Substitutions in a minibinder against a phage tail assembly chaperone

The target is a tail assembly chaperone from unclassified Caudoviricetes, possibly a single domain of it.

Target sequence: MRKIVLGKTPKNFKRQVEVTLPDGEKTKIEISFIYRTRTELAKFFSDINAEIEDSVTGKQIESMADLTSVELDADVETLMQIMDGWNLSVDFNEANVRQFCDELPEASLDIVNNYFLGSRVLRTGN

Starting binder: NKKEKKKIKKEAKELLKELKEKAKAFGLGSTVFWRIEMKLDDDDDDVDEKIIKLLEQRIKIYDEYLQ

A model of the two together, with the target as the first chain:
């Protein structure tokens, strides 16, 4: 029987995340996500929503190169705030996360959707 | 005004869907799509026409890239 112990929340939790490879095939990687309580998660959402106009709209975006630069920076920033590890053969750090996002252009969205799966599944399951 | 804000959110959701479909067709997906979606789904968040302009500009970039 599993015991419920209040006040002893984990630092992180692991999930198998399905990501889309560059050729369209899918694979699963194990990601260690930063645990946030319901209240901490709500604050994280609030902080991210406040940044949309400043971080995304404050730059002149006129080309695909501009758009890619802005989106890649945002993706790396977001993943570094929700992850603290993975089972890939390279170390988990910002430089390798940037390379990961650059080489697997659909993976960052797959990962963030998995992290917030409960609210996403309920809305998209309609 | 409440009615105007509701129309803006509806239009923005349709534009976001279009943007996500265009990006997915090229094998692209950004966490920015998730950020915008969460903001539009939050009934307590106000949005204005800036979000429409943002989404239209990004769609235009994808359209021009295809040219």
């Amino acid at each position: 029987m599993r015991k419920i112990v209040l006040g002893k929340t984990p630092k992180n939790f692991k999930r198998q995340v399905e990501v889309t490879l560059p050729d369209g095939e899918k694979t699963k990687i194990e990601i260690s996500f930063i645990y946030r309580t319901r209240t901490e998660l709500a604050k994280f959402f609030s902080d991210i929503n406040a940044e949309i106009e400043d971080s995304v709209t404050g730059k002149q975006i006129e080309s695909m190169a501009d758009l890619t630069s802005v989106e890649l920076d945002a993706d790396v920033e977001t993943l570094m705030q929700i992850m603290d590890g993975w089972n890939l053969s390279v170390d988990f750090n910002e430089a390798n996360v940037r390379q990961f996002c650059d080489e697997l252009p659909e993976a960052s969205l797959d990962i963030v959707n998995n992290y917030f799966l409960g609210s996403r599944v309920l809305r998209t399951g309609n | 005004n409440k009615k105007e804000k509701k129309k803006i959110k509806k239009e923005a959701k349709e534009l976001l869907k279009e943007l996500k479909e265009k990006a997915k067709a090229f094998g692209l997906g950004s966490t920015v799509f998730w950020r915008i979606e969460m903001k539009l789904d939050d009934d307590d968040d106000d949005v204005d026409e800036k979000i429409i302009k943002l989404l239209e500009q990004r769609i235009k970039i994808y359209d021009e890239y295809l040219q």

All structures and binding changes here were predicted by computer, and none was measured in the lab.

The first variant was R58Y, in the binder's third helix, where the arginine lay against the target's L67. The substitution was predicted to weaken binding, so the starting design remained the running best. The tyrosine touched the target's I61 as well as L67, and binder Y62 gained a hydrogen bond to the target's E71. However, binder G29 lost its backbone hydrogen bond to the target's S108, so the ring may have shifted the fit.

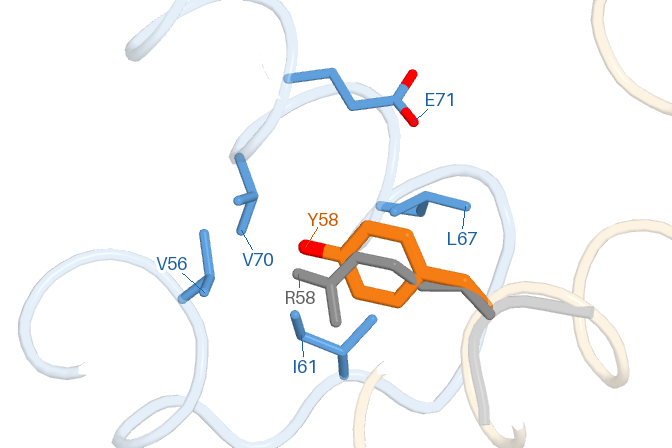
R58Y near the target's I61, L67 and E71, with the old side chain gray, the new one orange and target residues blue. Dashes in these pictures mark polar contacts in a single prediction; the text follows the consensus of the predictions, so the two can differ.

V32S replaced a second-helix valine that only grazed the target's A74 and D75. This variant was predicted to bind worse and was dropped. The serine brushed the target's E71 and D75, and such faint contacts do not explain the loss.

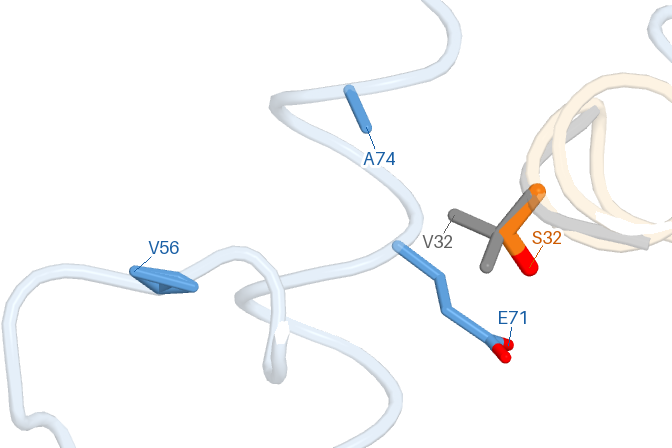
V32S with the target's V56, E71 and A74.

L28R changed the loop between the first two helices, where the leucine rested on the target's P105. Compared with the running best, this binder gained predicted affinity, and it became the new running best. The arginine formed a hydrogen bond to the target's T68 and a salt bridge with its E71. A long, positive side chain probably suits this acidic neighborhood better than a greasy one.

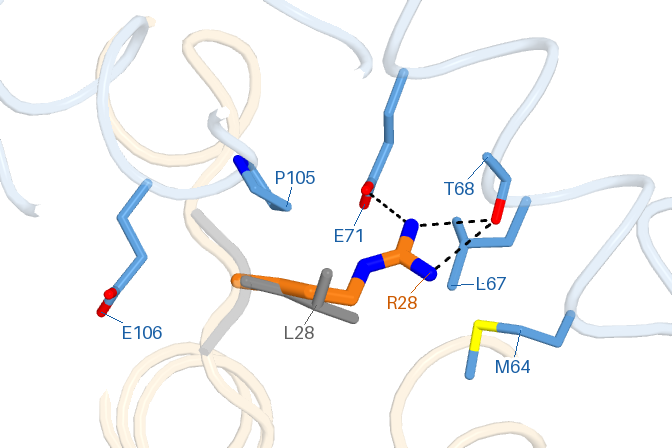
L28R with the target's T68, E71 and P105.

Q57N shortened a third-helix glutamine that hydrogen-bonded to the backbone of the target's I61. The prediction was that binding would stay about the same, and Q57 was retained. The shorter amide made the same bond, although the binder's own I61 lost contact with the target's L67.

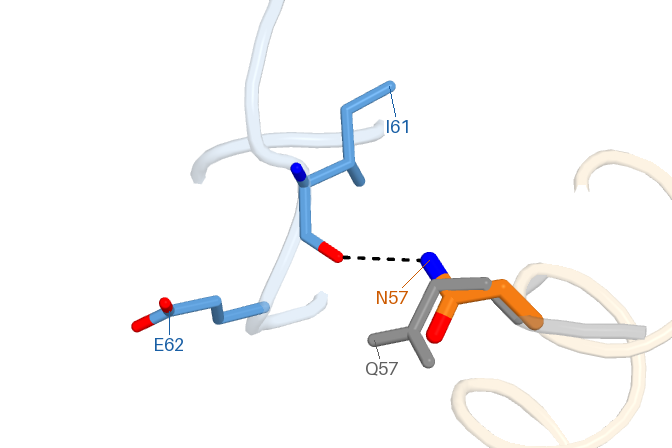
Q57N beside the target's I61 and E62.

G29Y/S30W/T31Y altered the turn into the second helix. G29 had made backbone hydrogen bonds to the target's P105 and S108, while S30 touched its E71 and bonded to its D75. T31 also bonded to D75 and nestled among the target's T78, S108 and V112. The variant was predicted to bind far worse and was discarded. No reliable bound arrangement emerged. Three aromatic side chains probably could not fit so close an approach, though none can be blamed individually.

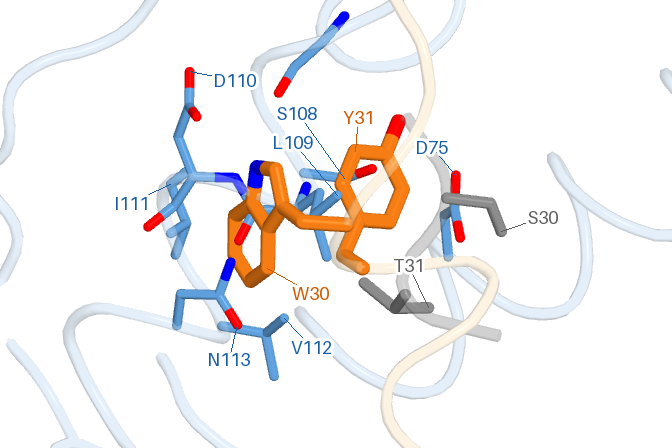
T31Y and S30W laid onto the earlier design's pose, near the target's D75, S108, L109 and V112.

In F33T/M38Y/R58V, the original phenylalanine had skimmed the target's E71 and L109, the methionine had met its F45, and the arginine its L67. Predicted affinity fell relative to the running best, which stayed in place. Y38 and V58 kept their partners, but T33 made no lasting contact, and binder I61 left the target's L67. Losing R58 may have contributed, given the R58Y result.

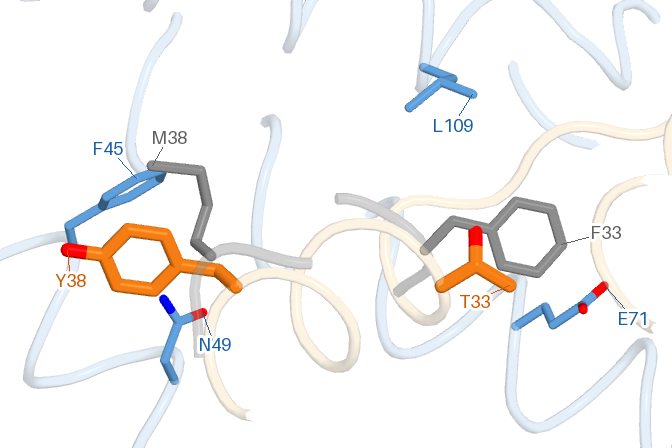
M38Y and F33T with the target's F45, N49, E71 and L109.

K24R/I36F/R58S touched all three helices. K24 had formed a salt bridge with the target's E106, I36 had leaned on its I52, and R58 on its L67. The combination was predicted to weaken binding and was not kept. F36 still reached I52, but R24 found no stable partner and S58 hardly reached the target. New contacts from binder F26, G29 and T31 suggest a shifted fit, while binder I61 lost the target's I61. The individual effects cannot be separated.

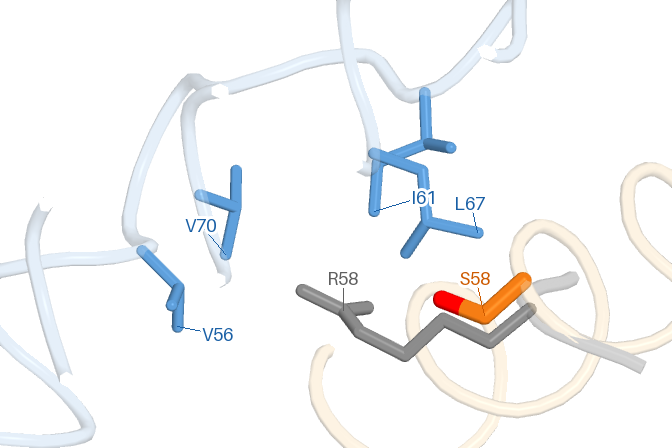
R58S with the target's V56, I61, L67 and V70.

W34F/R35K/K39Y reworked the second helix. W34 had covered the target's F45, I48, V112 and F116. R35 had lain along its I48 and I52, bonding to the I48 backbone, and K39 had formed a salt bridge with its E53. This variant was predicted to bind better and became the running best, with R28 carried along.

The smaller F34 kept the target's V112 and F116. K35 still lay along I48 and I52, and made a salt bridge with the target's E51 and a hydrogen bond to its T78. Y39 spread across the target's N49, I52 and E53. Binder D42 also gained a hydrogen bond to N49, and binder D48 and I51 reached the target's V56. The helix may have seated more snugly, but no single substitution can take the credit.

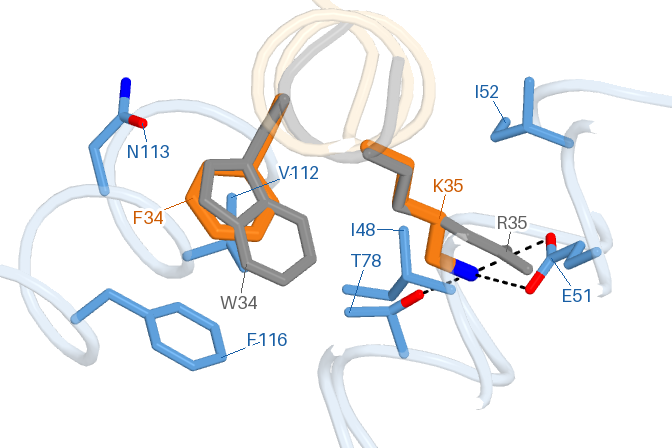
R35K and W34F with the target's I48, E51, I52, T78, V112 and F116.

F34D replaced the phenylalanine sitting on the target's V112 and F116. Against the running best, it showed a large loss of predicted affinity and was rejected. The binder no longer had a dependable pose. Aspartate probably fails here because it removes a hydrophobic anchor and pushes a charge against a nonpolar patch.

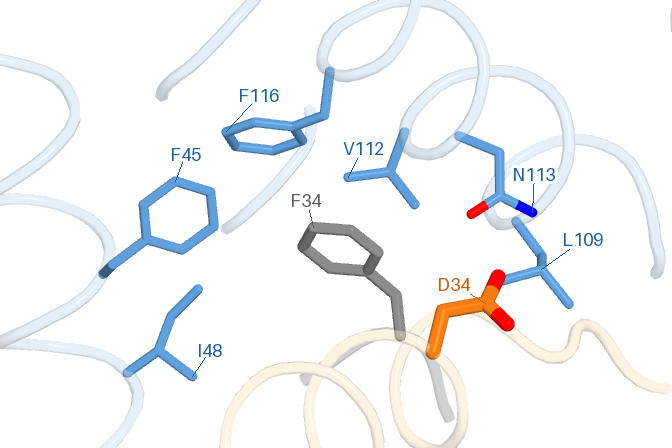
F34D laid onto the earlier design's pose, among the target's F45, I48, V112 and F116.

F33Y added a hydroxyl to the ring that skimmed the target's E71 and L109. Binding was predicted to be essentially unchanged, so F33 stayed. The tyrosine hydrogen-bonded to E71, and binder K35 pressed against the target's T78. An exposed hydrogen bond may earn little, since water can satisfy the same groups.

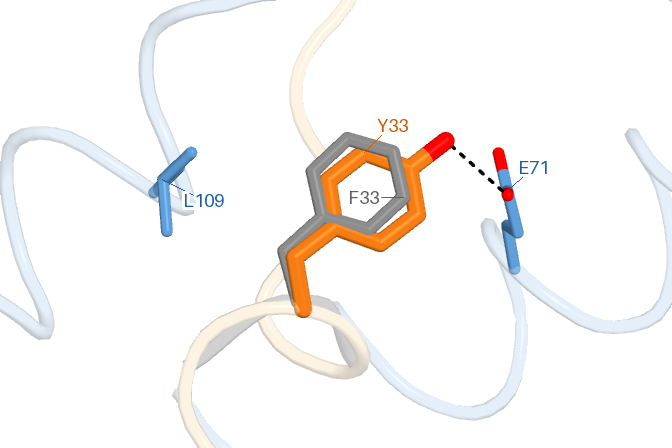
F33Y with the target's E71 and L109.

I51E/Q57S/I61L changed the third helix. Binder I51 had touched the target's V56, Q57 had bonded to the target's I61 backbone, and binder I61 had covered target residues I61 through M64, plus L67. The variant was predicted to bind worse and was set aside. The new glutamate still touched V56 but sat near the target's negative E53. S57 lost the hydrogen bond, and L61 reached only the target's S63 and L67. Charge repulsion and thinner packing are both plausible causes.

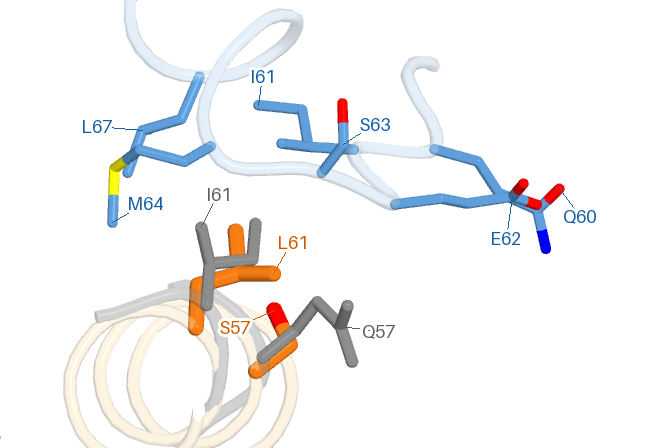
I61L and Q57S with the target's Q60 through M64 and L67.

Q57N was then tried on the current running best, where the glutamine still bonded to the target's I61 backbone. Predicted affinity showed no real change, and Q57 was kept. The asparagine preserved the bond and also touched the target's Q60 and I61, so either amide seems to serve.

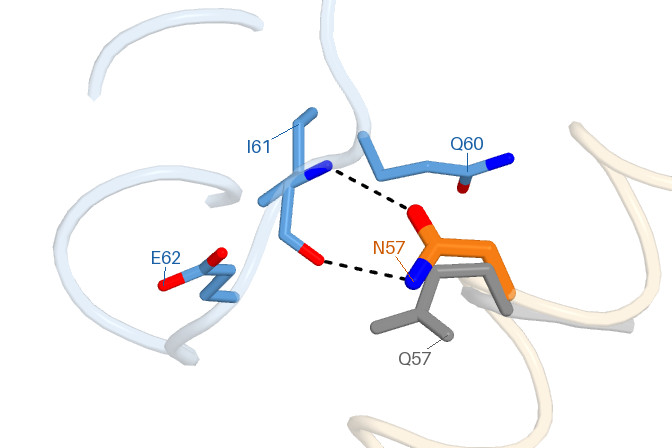
Q57N with the target's Q60, I61 and E62.

D42S, in the loop after the second helix, replaced an aspartate hydrogen-bonded to the target's N49. It was predicted to leave binding about where it was and was not adopted. The serine only brushed N49, suggesting that this bond contributes little.

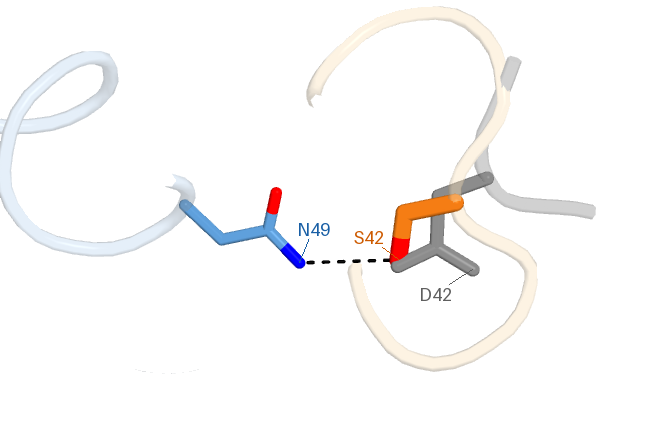
D42S beside the target's N49.

In K24A/Y39S/K50L, K24 had paired with the target's E106, Y39 had covered its N49, I52 and E53, and K50 had grazed its V56. The variant was predicted to bind about as well, leaving the running best unchanged. A24 lost the salt bridge, S39 hydrogen-bonded to N49, and L50 settled on E53 and V56. Binder R58 gained a salt bridge with the target's E71, while binder K35 and D42 lost contacts. Gains may have offset losses, but neither K24 nor Y39 looks indispensable.

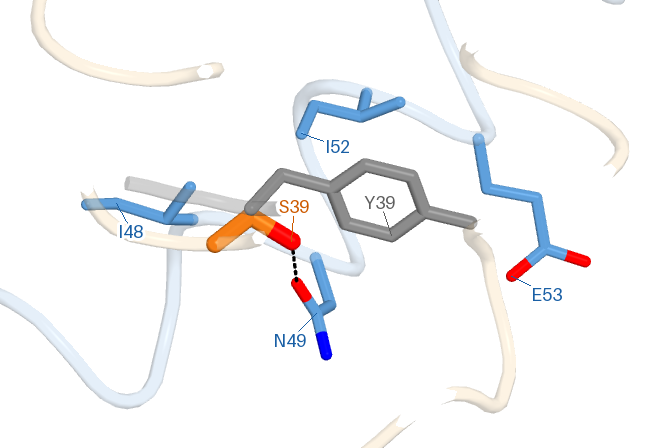
Y39S with the target's I48, N49, I52 and E53.

L54S replaced a third-helix leucine lying on the target's S55 and V56. This binder was level with the running best in predicted affinity and was not carried forward. The serine touched the target's T57 instead, and binder I36 picked up V56, perhaps compensating. Binder K35 lost its salt bridge with the target's E51, so that pairing may be optional too.

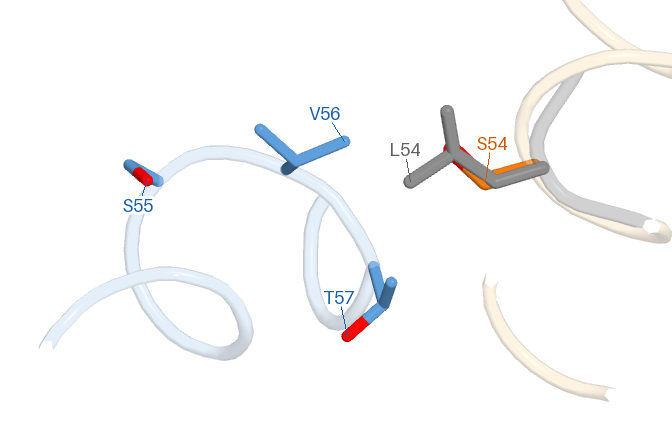
L54S with the target's S55, V56 and T57.

S30A/Q57Y/Y65F involved a serine bonded to the target's D75, a glutamine bonded to its I61 backbone, and a tyrosine resting on its M64. The prediction was again for similar binding, and the running best stood. Both hydrogen bonds disappeared, but A30 still touched the target's E71, Y57 met its Q60, and F65 kept M64. At binder position 30, small size may matter more than the hydroxyl.

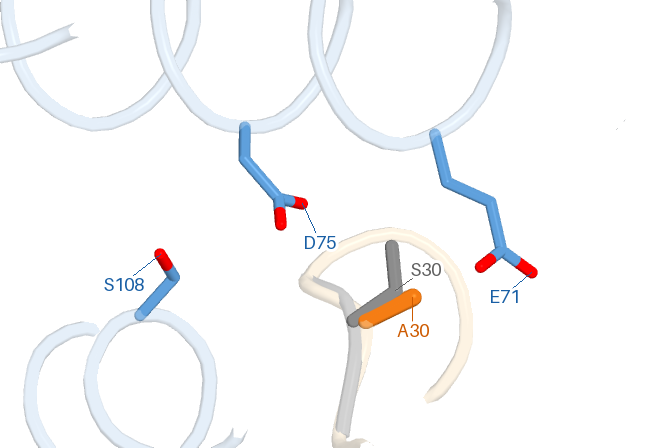
S30A with the target's E71, D75 and S108.

G27M/S30Y/Q57L replaced a loop glycine that barely reached the target's P105 and E106, the serine at its E71 and D75, and the glutamine at its I61 backbone. The variant was predicted to bind far worse and was dropped. It gave no trustworthy pose. Since position 57 had accepted tyrosine, crowding or distortion of the loop is the likelier cause, though this was not isolated.

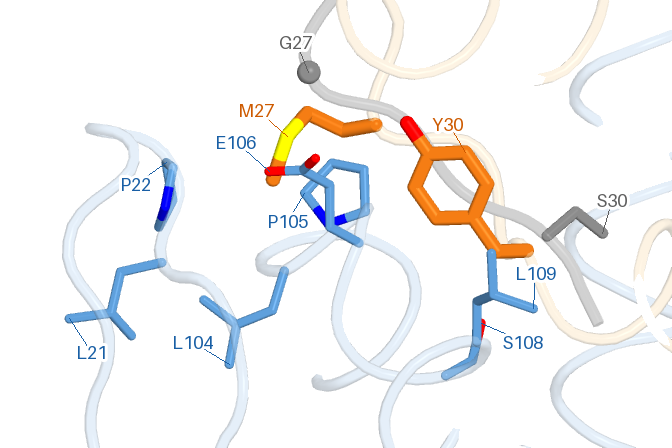
S30Y and G27M laid onto the earlier design's pose, near the target's P105, E106, S108 and L109.

M38Q changed the second-helix methionine that touched the target's F45. Predicted affinity was about equal to that of the running best, so M38 remained. Glutamine, similar in length, kept the contact, suggesting that this spot tolerates some polarity.

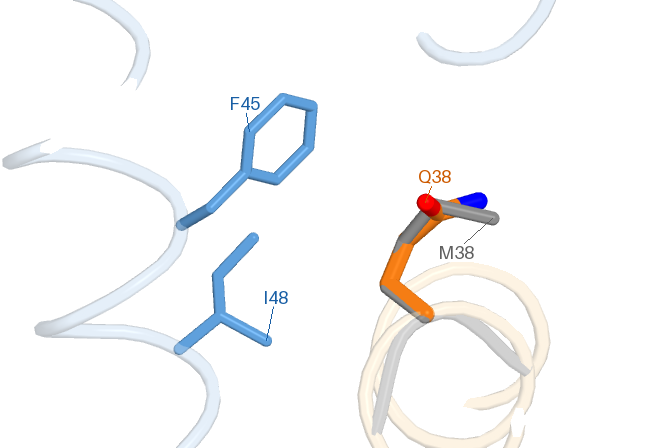
M38Q with the target's F45 and I48.

R58A trimmed the arginine that lay against the target's L67. It was predicted to weaken binding and was not kept. The alanine scarcely reached L67, and binder L54 lost the target's S55. Binder F26, G29 and T31 gained the same contacts as in the variant containing R58S, again suggesting a shift. Because tyrosine also fared worse despite touching L67, arginine probably offers more than bulk, perhaps flexible reach and a positive charge near the target's E71.

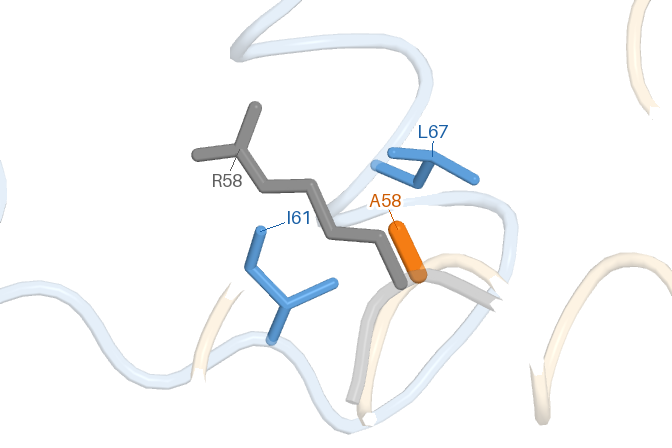
R58A with the target's I61 and L67.

The best design overall carried L28R/W34F/R35K/K39Y. It was predicted to bind far better than the starting binder, with a confidently modelled interface.

Final binder: NKKEKKKIKKEAKELLKELKEKAKAFGRGSTVFFKIEMYLDDDDDDVDEKIIKLLEQRIKIYDEYLQ

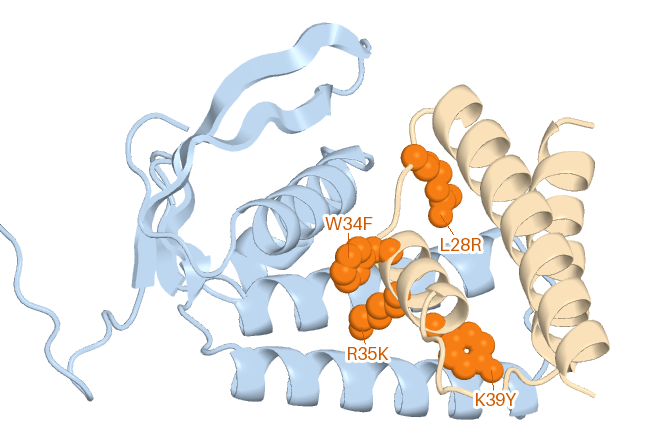
The final complex, with the target pale blue, the binder pale orange and the side chains that differ from the start as orange spheres.

For this target, the predictions favor a compact turn at binder positions 29 to 31, with glycine against the target's P105 and S108, serine or alanine at 30, and threonine bonded to the target's D75. They favor arginine at 28, reaching the target's T68 and E71, and a hydrophobic ring at 34 over its V112 and F116. F34 did best in the company of K35 and Y39, which line the target's I48 to E53 stretch.

On the binder's third helix, the predictions favor keeping arginine at 58, since every variant that replaced it fared worse. Binder I61, Y62 and Y65 supply hydrophobic cover around the target's M64 and L67, and phenylalanine was tolerated at 65. Binder positions 33, 38, 42, 54 and 57 accepted some change with little predicted effect. The things to avoid are bulky side chains in the loop and turn at 27 and 29 to 31, aspartate at 34, serine at 32 and, less certainly, an acidic residue at 51 near the target's E53.